The target is the bacterial cytochrome c biogenesis protein CcdA, or possibly one domain of it. Its site spans a helix, the neighbouring strands, the N-terminus and a loop near the C-terminus.

Target sequence: MPAHLVVLITAGSVEEGQRIAHSLVEERLAACANTVSPIESVYRWQGQVQHDQEVLLIVKTAASMLERLAARVKQLHSYEVPEIIALPIVAGADDYLQWIDEQTGPSPEAGVRIAVE

Starting nanobody: EVQLVESGGGLVQPGGSLRLSCAASGFTISFAFMGWFRQAPGQEREFVAAILVAVEYADYSDSAEGRFTISRDNAKNTVYLQMNSLKPEDTGVYFCARIFYDDDFNEYYVWGQGTQVTVSS

Here is the predicted structure of the unmutated complex.
């Protein structure tokens, strides 16, 4: 199993992209989110080829966070069907990959984990 | 409401094959960790296989490696376990599981009711 993922997310504006990125990192669903703006998007919608300027988020996270990360993005995103695509990180610098693990999931300062069945 | 419904179990001779299905409802499996566990009488549940559906990566126990294959069909919201070269020691109740992390990052398993697999002469 890959331990780490890159998640690509497209947002309609810089403000939206920044809001999503901040929330994911603040809530420890992602270690890092890079915003690339502007991007030009070409796609087919309702039979017509469309051209839009959008924003691309490049998100780094632990694989265990993916389901919650995707759900949170859907809550925050203005699009009804947002682009959320995961790619496995097959290799990286060990200290960087370890940093991803440290920045995702339970905070070391959150106290004792309580098991619930 | 999240539900997992297993099917496809049965009685099979050693060396035979079965395909188990796990139909999920109440959530979309596309970003989920899904797995198969088994429990023989008087034993604890043991890991068999898991899949991170989004990237189609699978992991197997030592006893399953090379004989079992976990897969998914996102359109049917279903996970499968193809079991080949079955042995009597594979006998047990097979459970589908979803590995879930709540808002406090506690790990939970959501289990189906199980399907019986019996491998005997």
């Amino acid at each position: 199993m890959p331990a780490h993922l890159v998640v690509l997310i497209t947002a309609g504006s810089v403000e939206e992209g920044q809001r999503i990125a901040h929330s994911l990192v603040e809530e420890r669903l992602a270690a890092c989110a890079n915003t690339v703006s502007p991007i030009e998007s070409v796609y087919r919608w309702q039979g017509q080829v469309q051209h839009d300027q959008e924003v691309l988020l490049i998100v780094k996270t632990a694989a265990s966070m993916l389901e919650r990360l995707a759900a949170r993005v859907k809550q925050l995103h203005s699009y009804e069907v947002p682009e959320i695509i995961a790619l496995p990180i097959v290799a990286g610098a060990d200290d960087y990959l370890q940093w991803i693990d440290e920045q995702t999931g339970p905070s070391p300062e959150a106290g004792v984990r309580i098991a619930v069945e | 409401e999240v539900q997992l419904v297993e099917s496809g179990g049965g009685l099979v001779q050693p060396g035979g094959s079965l395909r188990l299905s796990c139909a999920a409802s109440g959530f979309t499996i596309s970003f989920a960790f899904m797995g198969w566990f088994r429990q023989a009488p008087g034993q604890e549940r043991e890991f068999v296989a898991a899949i991170l559906v989004a990237v189609e990566y699978a992991d197997y126990s030592d006893s399953a490696e090379g004989r079992f294959t976990i897969s998914r069909d996102n359109a049917k919201n279903t996970v499968y376990l193809q079991m080949n070269s079955l042995k009597p020691e594979d006998t047990g109740v097979y459970f589908c599981a979803r590995i879930f992390y709540d808002d406090d990052f506690n790990e939970y398993y959501v289990w189906g009711q199980g399907t019986q697999v019996t491998v005997s002469s």

All structures and outcomes here are computed predictions, and none comes from an assay. Numbering runs sequentially along each chain, without an antibody scheme.

At the start, the binder's CDR1 lies against the target helix around L66 and A70. CDR2 covers target M1, P2, L5 and A86 to P88, while CDR3 reaches target S64, E67, R68 and P106. Each design makes substitutions in the best binder so far, called the parent.

Against the starting parent, N106→G is predicted to lose on binding. Binder N106, in CDR3, has no steady contact with the target, yet the glycine design cannot be placed with confidence. Contacts do not explain this, though glycine may loosen the loop. N106 stays.

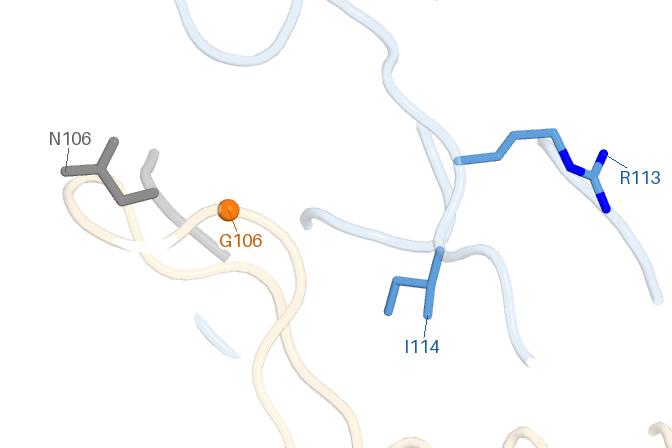
N106→G, with the old side chain in gray, the new residue in orange and target R113 and I114 in blue. Each close-up shows one of several predicted models, with close polar atoms joined by dashes; the text counts only contacts that most of the models share.

With V55→Y and N106→I together, the binder is predicted to bind far less readily. In the parent, V55 of CDR2 rests on target A86, L87 and P88; this design has no reliable pose. Tyrosine may be too bulky there, but its effect cannot be separated from that of the isoleucine. Neither is kept.

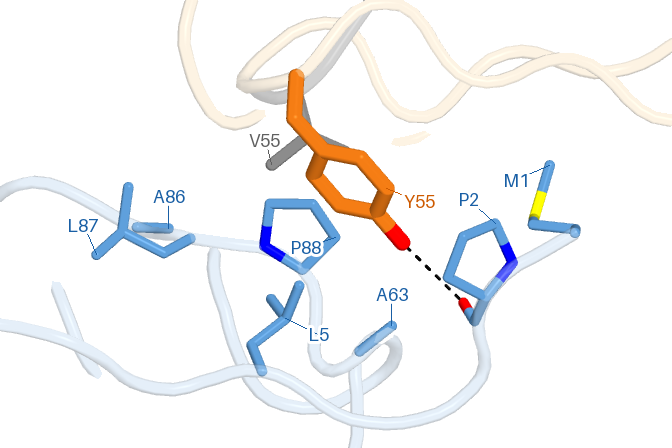
V55→Y among target M1, P2, L5, A63 and A86 to P88.

F31→L is expected to weaken the complex greatly. The binder's F31 ring, in CDR1, lies across target L66, E67, A70 and I84, and with leucine no convincing complex forms. Leucine is also hydrophobic, so the patch probably needs the ring's breadth. F31 stays.

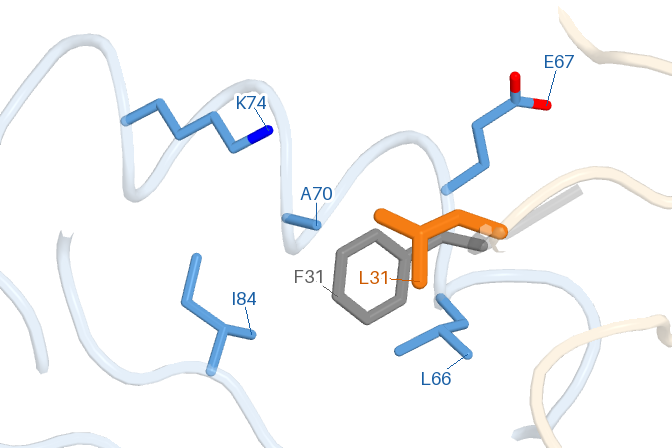
F31→L beside target L66, E67, A70, K74 and I84.

For F105→N, the prediction is better binding. In CDR3, F105 touches target R28, L29, M65, R68, G105 and P106. Asparagine keeps only P106 from that set and adds a hydrogen bond to target S64, suggesting that a small polar group suits this partly polar edge. This design becomes the parent.

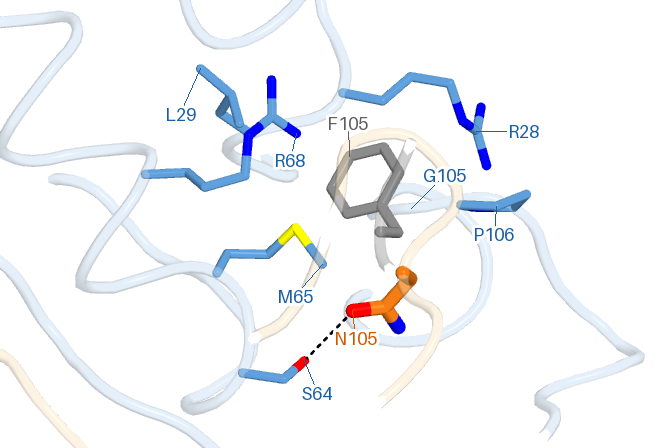
F105→N with target R28, L29, S64, M65, R68, G105 and P106.

N105→L probably makes a worse binder, as modelled. Leucine sits against target M65, G105 and P106 but cannot make the hydrogen bond to S64. Both hydrophobic residues tried here trail asparagine, which points to polar bonding as its advantage. N105 is retained.

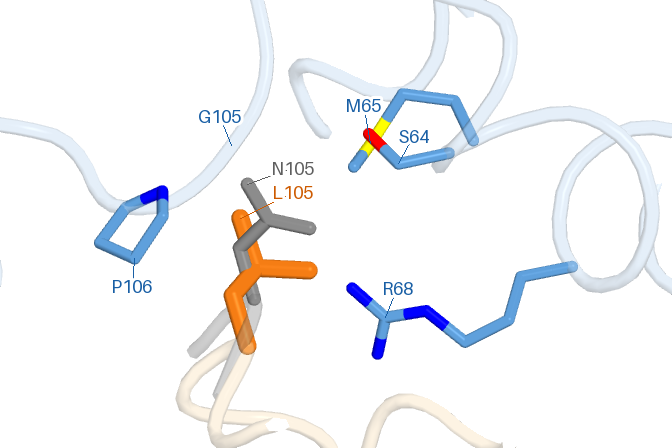
N105→L with target S64, M65, R68, G105 and P106.

Against the parent, the CDR2 pair E56→N and Y57→V is predicted to win on binding. Position 56 has no stable target contact before or after, and valine meets target M1 and P2 as tyrosine does. Elsewhere, binder Y101 gains a backbone hydrogen bond to target R68. Neither substitution can be credited alone, and both are carried forward.

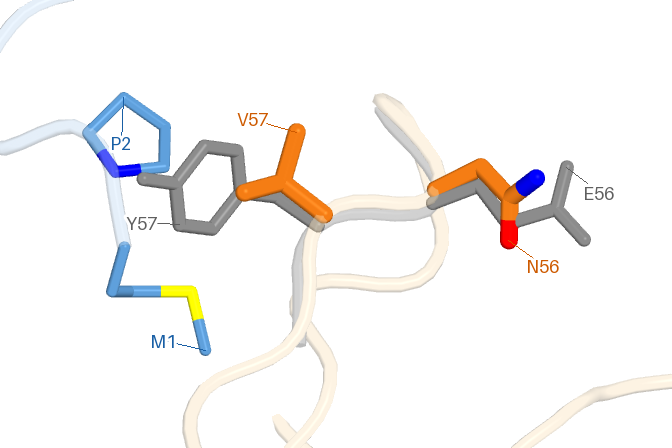
Y57→V and E56→N near target M1 and P2.

With T28→S, the binder is predicted to bind much as before. Either side chain in this CDR1 position only grazes target E67, so threonine's extra methyl group appears to matter little. The parent keeps T28.

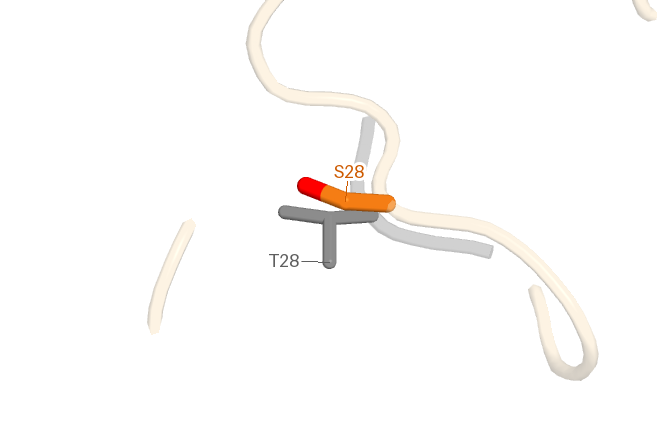
T28→S, with no target residue close enough to be drawn.

A54→Y is expected to weaken the complex severely. Binder A54, in CDR2, lightly brushes target L66 and A86, and the tyrosine design finds no dependable placement. Light contact need not mean spare room, and a large ring may collide with the target here. A54 stays.

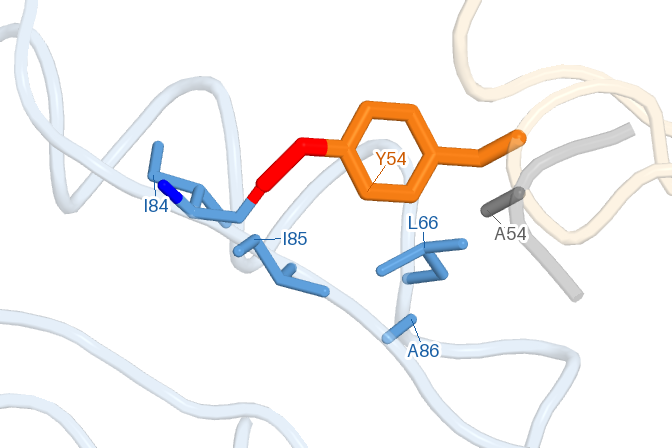
A54→Y facing target L66, I84, I85 and A86.

For L52→D, the computed call is far worse binding. Binder L52, in CDR2, nestles against target M1 and L5, whereas the aspartate design has no trustworthy pose. Burying a carboxylate among these nonpolar side chains would probably strip away its water with little in return. L52 stays.

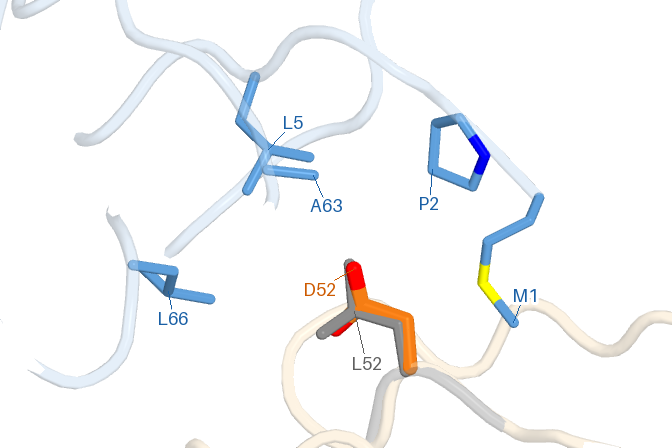
L52→D laid onto the parent's pose, with target M1, P2, L5, A63 and L66.

A50→V with V57→N is probably neutral for predicted binding. At CDR2 position 50, both residues only skim target M1. Binder N57 keeps valine's contacts with target M1 and P2 and adds a hydrogen bond to the M1 backbone. The bond may merely replace one to water, or the substitutions may offset each other. Neither is adopted.

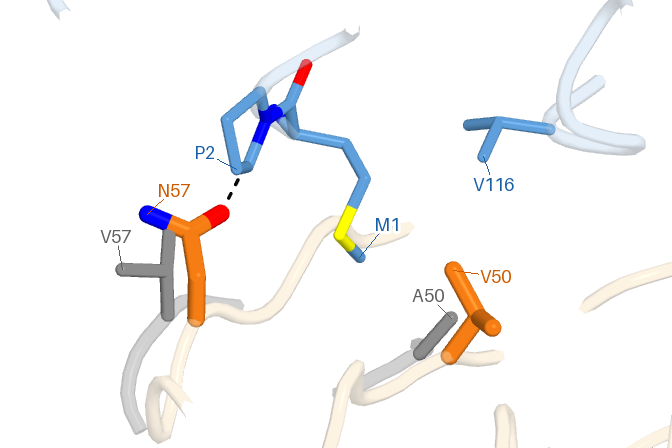
V57→N and A50→V with target M1, P2 and V116.

Against the parent, A54→R is predicted to lose heavily on binding. Alanine's faint contact with target L66 and A86 gives way to a complex that cannot be modelled confidently. Arginine and tyrosine differ in chemistry but are both large, so crowding is the likeliest shared cause. A54 again stays.

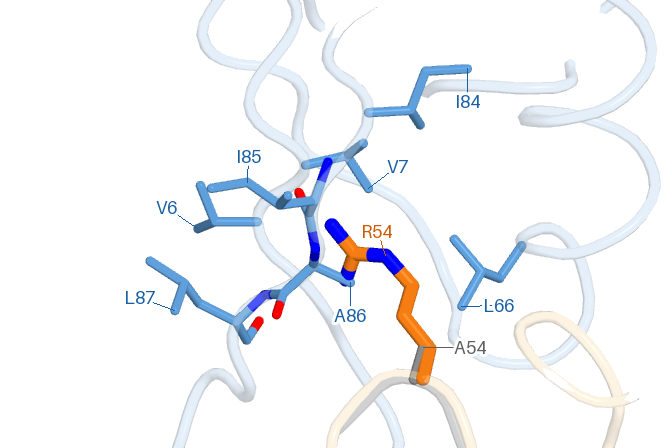
A54→R laid onto the parent's pose, with target V6, V7, L66 and I84 to L87.

With D59→P, the binder is predicted to engage the target far less readily. Binder D59, in CDR2, lies against target M1 and hydrogen-bonds to its backbone; the proline design has no settled pose. Proline removes that polar side chain and may also distort the binder's backbone. D59 is kept.

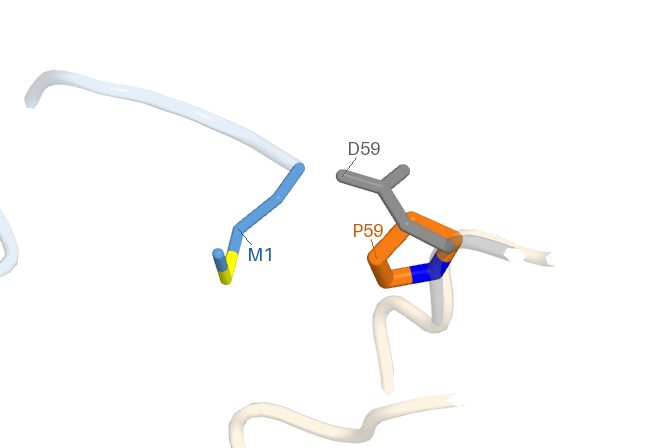
D59→P next to target M1.

D104→S is expected to leave the complex about as stable as before. Aspartate and serine alike make only glancing contact with target P106, so this CDR3 charge seems dispensable. The parent is unchanged.

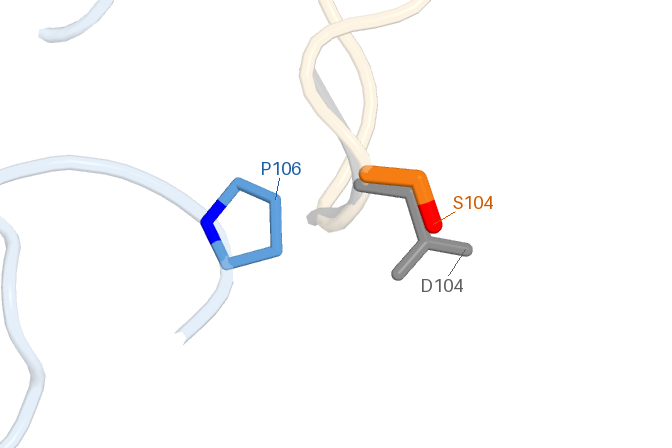
D104→S next to target P106.

For R98→Q, the prediction is worse binding. Binder R98, in CDR3, forms a salt bridge with target E67, which glutamine reduces to a hydrogen bond. The backbone hydrogen bond from binder D102 to target R68 also disappears, so the charge pair may help position the loop. R98 stays.

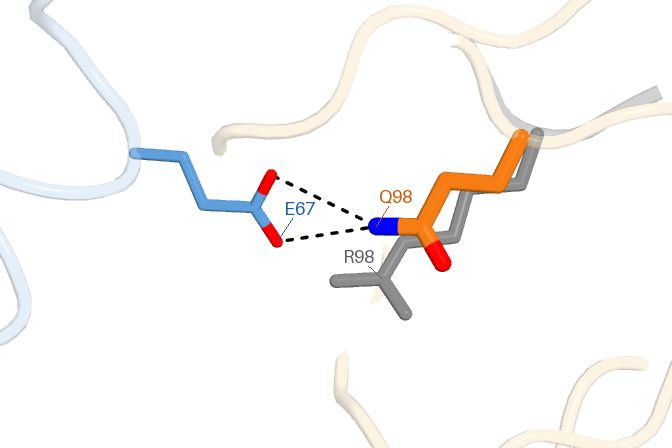
R98→Q opposite target E67.

Y108→R probably makes a better binder, as modelled. Neither residue at this CDR3 position holds a steady target contact, so the interface offers no direct explanation. An effect on loop shape or overall charge is possible. This design becomes the parent.

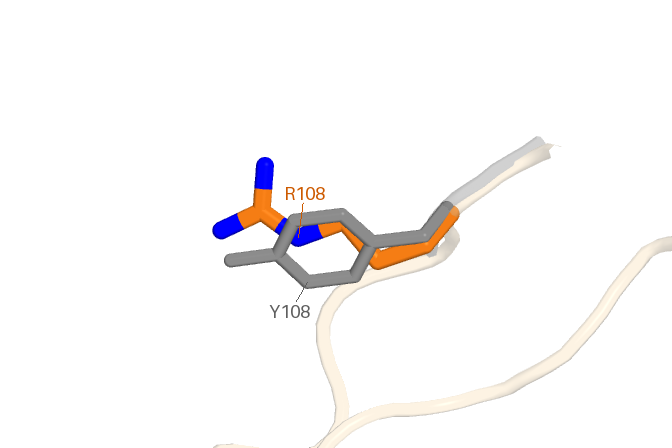
Y108→R, with no target residue near enough to be drawn.

Against the parent, A32→G is predicted to roughly tie on binding. This CDR1 position hardly reaches target E67 with or without its methyl group, which fits a minor role. A32 stays.

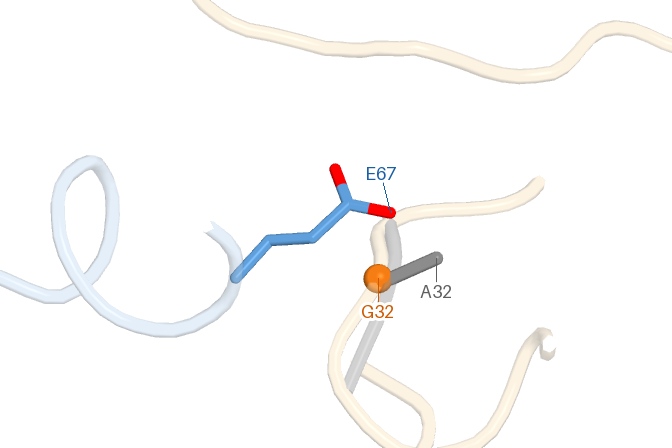
A32→G near target E67.

The best design overall carries E56→N, Y57→V, F105→N and Y108→R. It is predicted to bind far better than the start, and its interface is modelled with confidence.

Final nanobody: EVQLVESGGGLVQPGGSLRLSCAASGFTISFAFMGWFRQAPGQEREFVAAILVAVNVADYSDSAEGRFTISRDNAKNTVYLQMNSLKPEDTGVYFCARIFYDDDNNERYVWGQGTQVTVSS

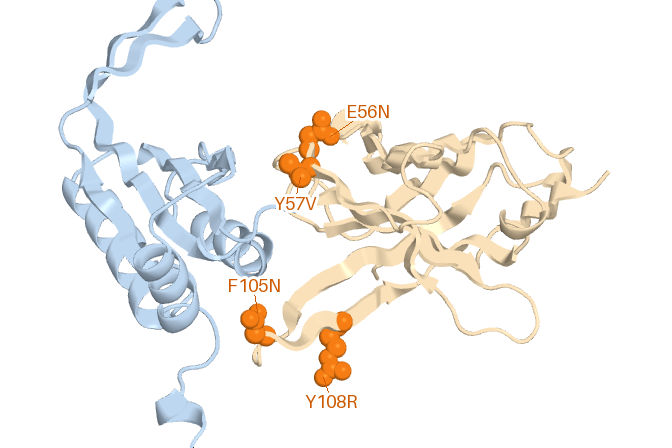
The whole final complex, with the target in pale blue, the binder in pale orange and side chains that differ from the start as orange spheres.

The predictions favor a binder with a closely fitted hydrophobic centre. That means an aromatic ring at binder position 31 over target L66, A70 and I84, and a nonpolar side chain at 52 against target M1 and L5. Binder V55 covers target A86 to P88 and binder F33 meets target M1 and A63, although V55 is never varied alone and F33 is untested.

Around that centre, they favor specific polar partners: arginine at 98 for target E67, aspartate at 59 for the target M1 backbone, and asparagine at 105. In the final model, N105 hydrogen-bonds to target R68 instead of S64, so its exact partner is uncertain. Binder Y101 and D102 also hold R68 through backbone hydrogen bonds. Arginine at 108 and the N56 and V57 pair are favored for less clear reasons, while the modest substitutions at 28, 32 and 104 make little difference.

The predictions argue against bulk at binder position 54, a negative charge at 52, proline at 59, glycine at 106 and large hydrophobic residues at 105, and against giving up the ring at 31 or the positive charge at 98.